Scientist: The target is a FeoA family protein from Nostocales: MFTPFSFTGCSLELLKPGEKGIIISCKTQDESIRKKLISMGITTGNSIILEQQFPSLIVKFNNISMTIDRQTARAIYVRVVDG

The starting antibody Fv, numbered sequentially along each chain, is: VH: EVKLHQSGAELVNPGASVKISCKAPGYTSTVNLMEWVKQRPGHGLEWIGEIIIEDGRTNYNEKFKDKATFTADTSSNTAYMQLSSLTSDDSAVYYCAKGFEYYWGQGTTVTVSS VL: DIELTQSPSSMYASLGERVTITCKASQDIGFVINWFQQKPGKSPKTLIYHADDLEDGVPSRFSGSGSGQDYSLIISSLEFEDMGIYYCLQFLSVPLTFGGGTKLELK

This is the structural model for those sequences.
Amino acid sequence: MFTPFSFTGCSLELLKPGEKGIIISCKTQDESIRKKLISMGITTGNSIILEQQFPSLIVKFNNISMTIDRQTARAIYVRVVDG
Amino acid sequence: EVKLHQSGAELVNPGASVKISCKAPGYTSTVNLMEWVKQRPGHGLEWIGEIIIEDGRTNYNEKFKDKATFTADTSSNTAYMQLSSLTSDDSAVYYCAKGFEYYWGQGTTVTVSS
Amino acid sequence: DIELTQSPSSMYASLGERVTITCKASQDIGFVINWFQQKPGKSPKTLIYHADDLEDGVPSRFSGSGSGQDYSLIISSLEFEDMGIYYCLQFLSVPLTFGGGTKLELK
């Protein structure tokens, strides 16, 4: 089966384990989520990897693995990078 | 403000190829995702595709996948777009833009002579 | 593909008037939309990024709003230097797509 080469944007919550994305937006109107994003150092233009979907979301950012709640993950939009 | 620097205007024959460069500034607090855009009168802005300078990964608009080829030189922080098999429809101004921040190059005019 | 429907395609407005340009996406794009101004013979210039963040050096009369599928660029009080063509761009998904543009002319 031929794999498409398109970079599809989606929320971080929707990535499959092992997928890498480049953060294209982490904008939110929820102040508590905004503060969490700041404390985690999550910013646009940087890479993030989803390591685990269940039982909780685990991501790798700046070579550090961390648990992220689903509401915070929904505020992070990524473009999946192939490979 | 920091700007992208593109190579100069090109006048070329039909069937030839051209290679346009786009040099980004040296700082890299974010991934250098370089976007390529075509502008012709009456056709608006068209996205050609993109390249990540750091590792050479690309996305092409399906319309341009047989027309454009992207490369990059990581050491000089420069992206390149080669346009092949040129026709009059390829006469346009071509822009690069850095993704996410979306600051633009000055544009490169390509004119395909008859 | 995500379509952006930009309205109006052209308009005339007087100095000091409030101008609103809209961009409707075919699906939710989560604030992943920028607004650009292009003057004749010049490259596009970013005005607003991520729907409502004003770029440094852009006059405060420019603002952006919206969410989901519906976004607007607003010029609170039109000035002579605001003439040009305005574009929206979604960059959530490849292929990236631009709105058709809005030519803004003085009355």

Colleague: Every effect on binding here is a computed judgment, drawn from how a structure predictor rates a modelled interface, and nothing is measured.

Scientist: What happens with H:R57->N in the heavy chain and L:F91->I in the light chain?

Colleague: The mutant is level with the parent in silico. In CDR-H2, asparagine removes a positive charge near target K20, but gives up a hydrogen bond to the target's D82 backbone, so the effects may cancel. L:I91 keeps the backbone hydrogen bond to target R79. Neither replacement is kept.

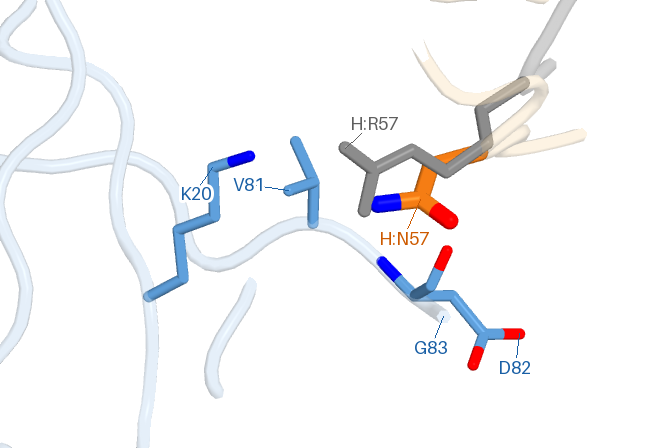
H:R57->N near target K20, V81, D82 and G83, with the old side chain gray, the new one orange and target residues blue. Here and below, any dashes link polar atoms that lie close in one sampled model; a bond that most other predictions lack is treated as absent in the text.

Scientist: And H:I52->F with H:T58->W?

Colleague: In silico, there is little to choose between mutant and parent. H:F52 rests on target I22 as isoleucine does, while H:W58 only grazes the target's C-terminus. The extra bulk seems tolerated but unrewarded, and the parent stays.

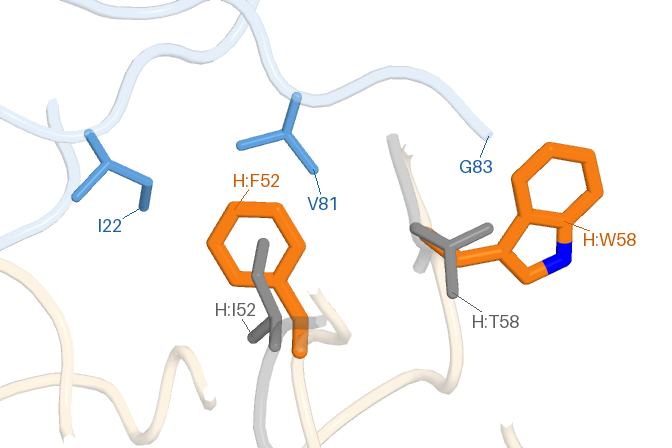
H:I52->F and H:T58->W with target I22, V81 and G83.

Scientist: What about H:E50->Y?

Colleague: It underperforms badly in silico and is dropped. H:E50 in CDR-H2 forms a salt bridge with target R79, which tyrosine cannot replace. The mutant has no reliable pose, so blaming the lost charge is an inference.

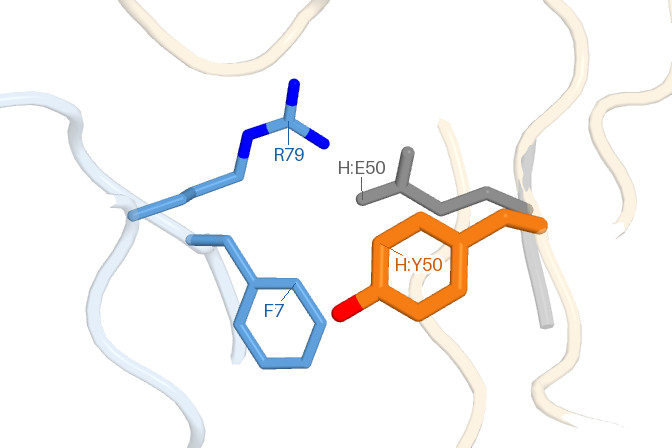
H:E50->Y laid onto the parent's pose, beside target F7 and R79.

Scientist: How do H:R57->K and L:L92->V fare?

Colleague: This pair outperforms the parent in silico and is carried forward. H:K57 lies along target V81, D82 and G83, without arginine's close approach to the like-charged K20. In CDR-L3, L:V92 trades contact with target G9 for F7, while L:V94 loses its hold on F7. Less repulsion may help, but neither replacement can be credited alone.

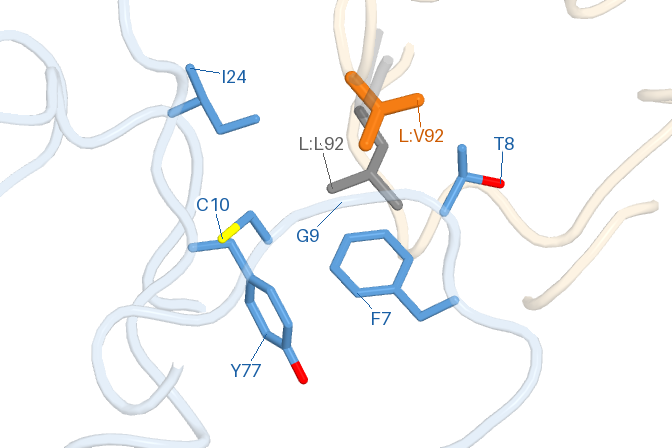
L:L92->V near target F7, G9 and C10.

Scientist: What does L:H50->W do?

Colleague: The mutant heavily underperforms in silico, so histidine stays. This CDR-L2 residue hydrogen-bonds to the target's I24 backbone and touches its K27 and T44. No dependable pose emerges with tryptophan, whose larger ring perhaps cannot fit the same polar site.

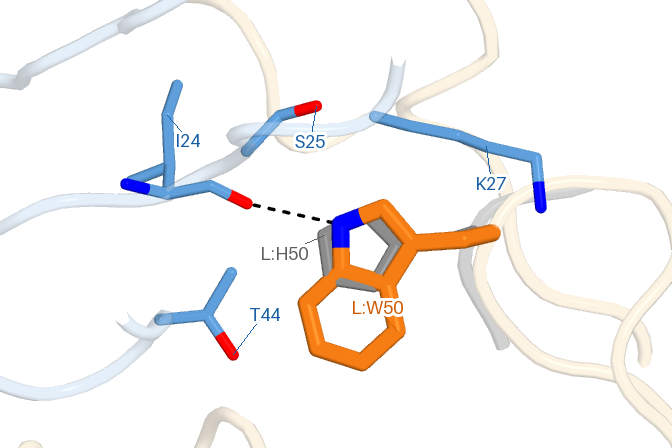
L:H50->W among target I24, S25, K27 and T44.

Scientist: Suppose we combine H:F100->L and L:V32->I.

Colleague: That mutant outperforms in silico and becomes the parent. In CDR-H3, phenylalanine covers target I22, I24 and G45, whereas leucine meets I24 and T44. In CDR-L1, valine hardly reaches the target, but isoleucine's extra carbon brings it against I24, S25 and Y77. Together they plausibly fit better around the hydrophobic I24.

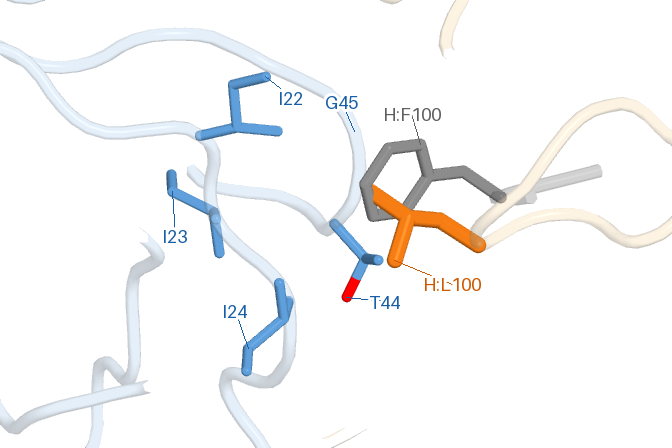
H:F100->L near target I22, I24, T44 and G45, with the old binder laid onto the new pose.

Scientist: And L:V92->F?

Colleague: It underperforms in silico and is set aside. In the current parent, L:V92 makes a backbone hydrogen bond with target G9. Phenylalanine preserves that and adds packing against target T8, G9 and Y77, so the contacts do not explain the decline.

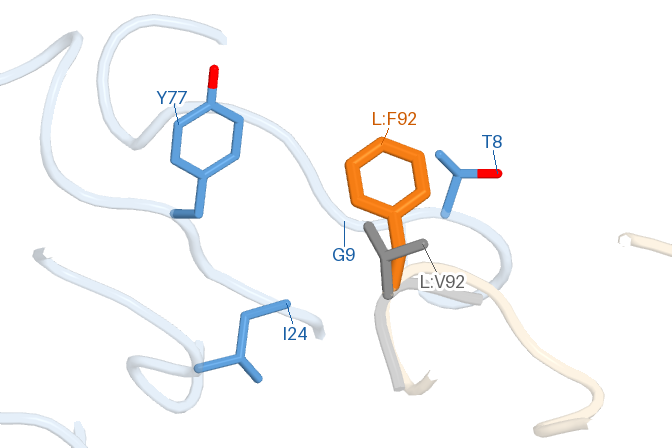
L:V92->F beside target T8, G9 and Y77.

Scientist: What comes of L:I32->Y?

Colleague: It underperforms by a wide margin in silico, and isoleucine remains. L:I32 nestles against target I24, S25 and Y77, while the mutant yields no trustworthy pose. A large ring with a hydroxyl probably suits that space poorly.

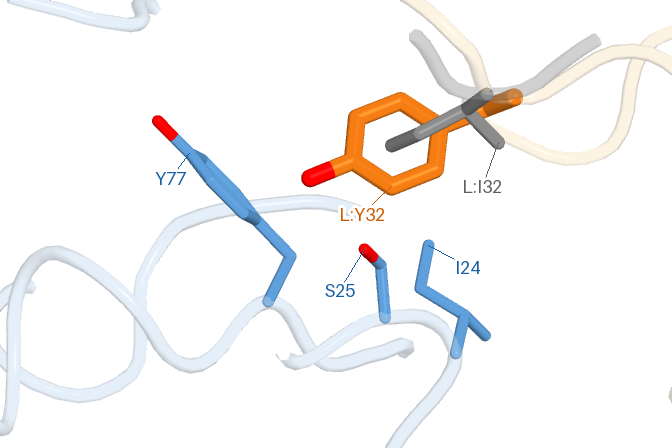
L:I32->Y with target I24, S25 and Y77.

Scientist: How about H:L33->Y together with L:F31->Y?

Colleague: In silico the pair underperforms severely, and neither is kept. H:L33 in CDR-H1 only brushes target R79, whereas tyrosine presses on I22 and G45. L:Y31 retains contact with target K27 and adds a hydrogen bond to S25. However, the pose shifts, and H:T30 and H:V31 lose target G45, including a backbone hydrogen bond. H:Y33 may displace them, though its effect is not isolated.

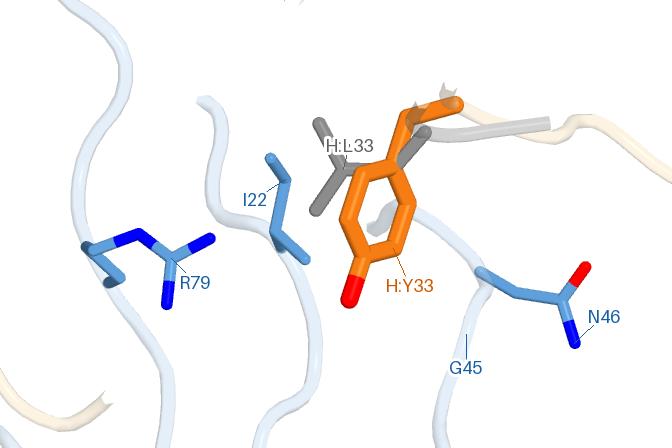
H:L33->Y near target I22, G45 and R79, with the old binder laid onto the new pose.

Scientist: And L:F31->H alone?

Colleague: Histidine outperforms phenylalanine in silico, giving a new parent. L:F31 in CDR-L1 packs only against target K27. L:H31 keeps that, hydrogen-bonds to target S25 and reaches Y77, while L:D28 gains target F7. A compact polar ring seems to suit this partly polar patch. Tyrosine also bonds to S25, so that bond is no guarantee of improvement.

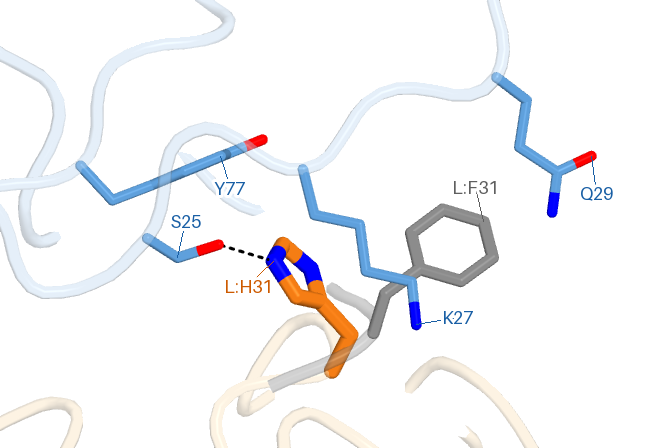
L:F31->H beside target S25, K27 and Y77.

Scientist: What about L:D28->G with L:I32->K?

Colleague: The mutant drastically underperforms in silico and is discarded. Both parent residues touch target F7, and L:I32 also meets I24 and Y77. Glycine removes a side chain and lysine brings charge to a hydrophobic patch. Either could be responsible, and there is no credible pose to inspect.

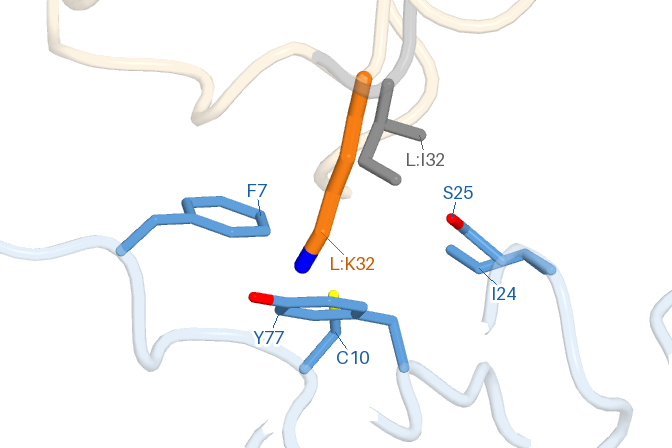
L:I32->K laid onto the parent's pose, near target F7, I24 and Y77.

Scientist: How does L:I32->L with L:D52->Y turn out?

Colleague: It underperforms in silico, leaving the parent in place. The binder adopts a different pose, where L:L32 touches target G9 and Y77 but loses F7 and I24. In CDR-L2, L:Y52 finds no lasting contact to replace aspartate's salt bridge with target K27. Altered branching, lost charge or both may matter.

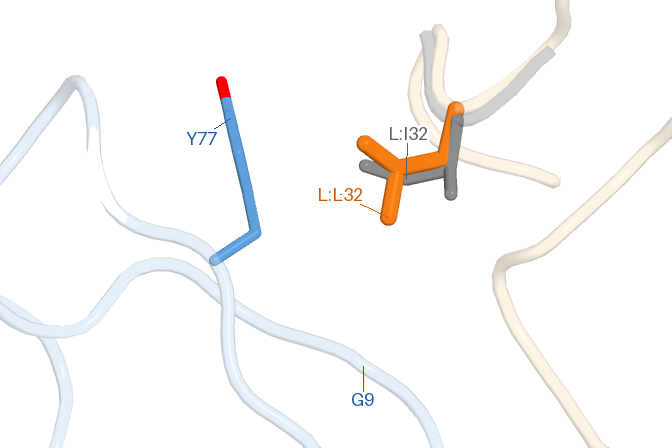
L:I32->L near target G9 and Y77, with the old binder laid onto the new pose.

Scientist: And H:I52->P?

Colleague: Proline sharply underperforms in silico and is not kept. H:I52 lies against target I22 and V81, but proline holds neither, and H:N59 loses its hydrogen bond to the target's V80 backbone. Since phenylalanine is tolerated in an earlier pair, the position seems to need hydrophobic reach, and proline may also distort CDR-H2.

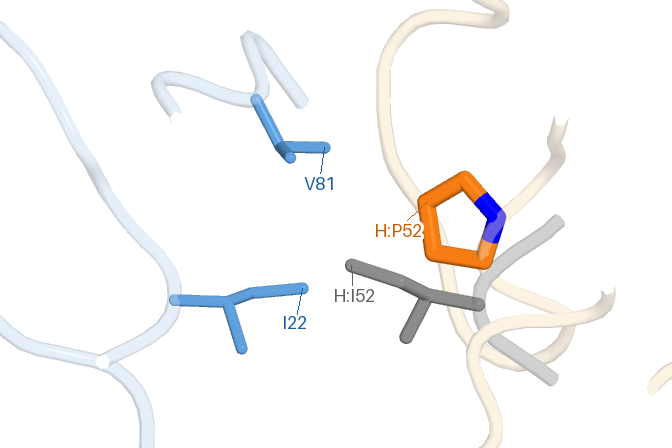
H:I52->P with target I22 and V81.

Scientist: What happens with L:H50->Q?

Colleague: The mutant greatly underperforms in silico, so histidine is retained. Glutamine hydrogen-bonds to the target's C26 backbone instead of I24. The pose shifts, and H:T30 and H:V31 again lose target G45. Taken with tryptophan, this suggests that histidine's particular size and bonding geometry help position the whole binder.

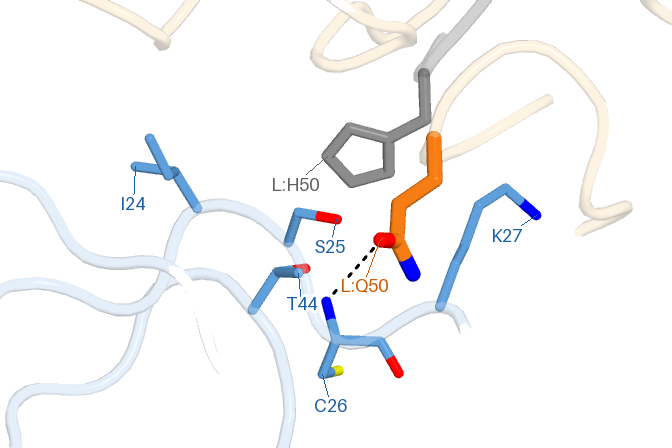
L:H50->Q among target I24, C26, K27 and T44.

Scientist: And H:E50->Q?

Colleague: In silico it underperforms the parent by a long way and is dropped. Glutamine touches target F5 instead of pairing with R79. The salt bridges from H:E35 to target R79 and H:D55 to target K20 also vanish. Glutamine is nearly glutamate's shape, so this result and the tyrosine one both point to the negative charge.

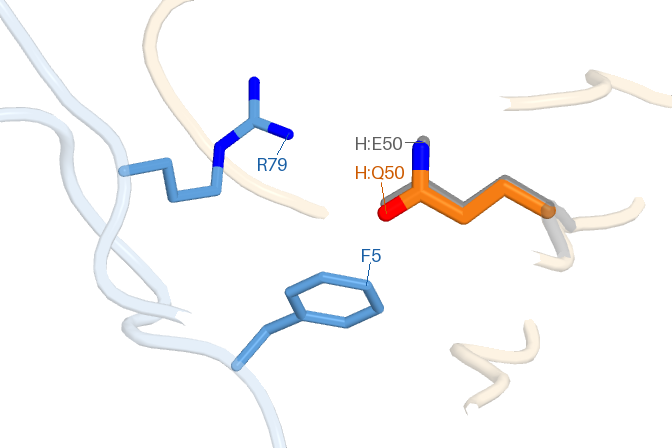
H:E50->Q near target F5 and R79, with the old binder laid onto the new pose.

Scientist: What about H:N59->S with L:D52->E?

Colleague: Together they underperform steeply in silico, and the parent stands. H:N59 hydrogen-bonds to the target's V80 backbone and lies against V81, while L:D52 pairs with target K27. The mutant sits differently, and neither new residue keeps a stable contact. Serine may be too short or glutamate too long, but the pair cannot separate those explanations.

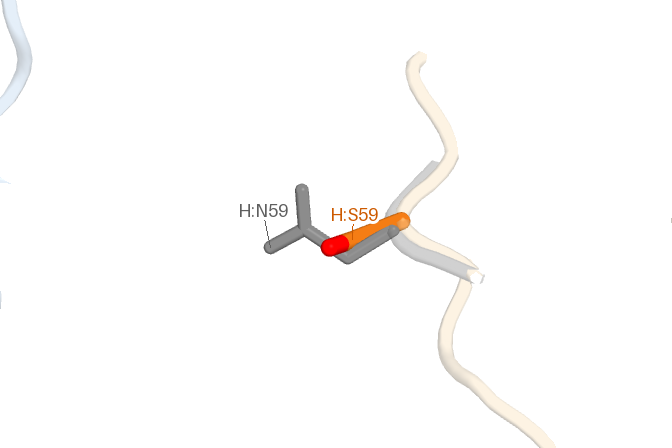
H:N59->S with the old binder laid onto the new pose, and no target residue near enough to draw.

Scientist: Which design is best overall?

Colleague: The one carrying H:R57->K, H:F100->L, L:F31->H, L:V32->I and L:L92->V. It far outperforms the start in silico, with a confidently predicted interface.

Its sequence is: VH: EVKLHQSGAELVNPGASVKISCKAPGYTSTVNLMEWVKQRPGHGLEWIGEIIIEDGKTNYNEKFKDKATFTADTSSNTAYMQLSSLTSDDSAVYYCAKGLEYYWGQGTTVTVSS VL: DIELTQSPSSMYASLGERVTITCKASQDIGHIINWFQQKPGKSPKTLIYHADDLEDGVPSRFSGSGSGQDYSLIISSLEFEDMGIYYCLQFVSVPLTFGGGTKLELK

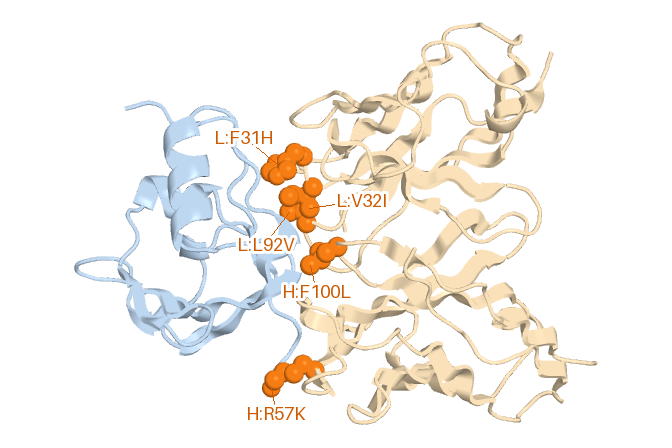
The final complex, with the target pale blue, the binder pale orange and side chains that differ from the start as orange spheres.

Scientist: What does this target want from a binder?

Colleague: The predictions favor acidic side chains facing its basic ones: H:E50 and H:E35 at R79, L:D52 and L:D53 at K27, and H:D55 at K20. H:E50 has the clearest support.

They also favor moderate-sized aliphatic residues on the target's hydrophobic surface: L:I32 and H:L100 around I24, H:I52 on I22 and V81, and L:V92 on F7 and C10. Hydrogen bonds appear to align the binder, from L:H50 to the target's I24 backbone, L:H31 to S25, H:V31 to G45 and H:N59 to V80.

The predictions argue against neutralizing H:E50, swapping L:H50 for tryptophan or glutamine, putting proline at H:52, and placing bulky aromatics at L:32 or L:92. Lysine at L:32 and tyrosine at H:33 are suspect too, though each appears only alongside another replacement.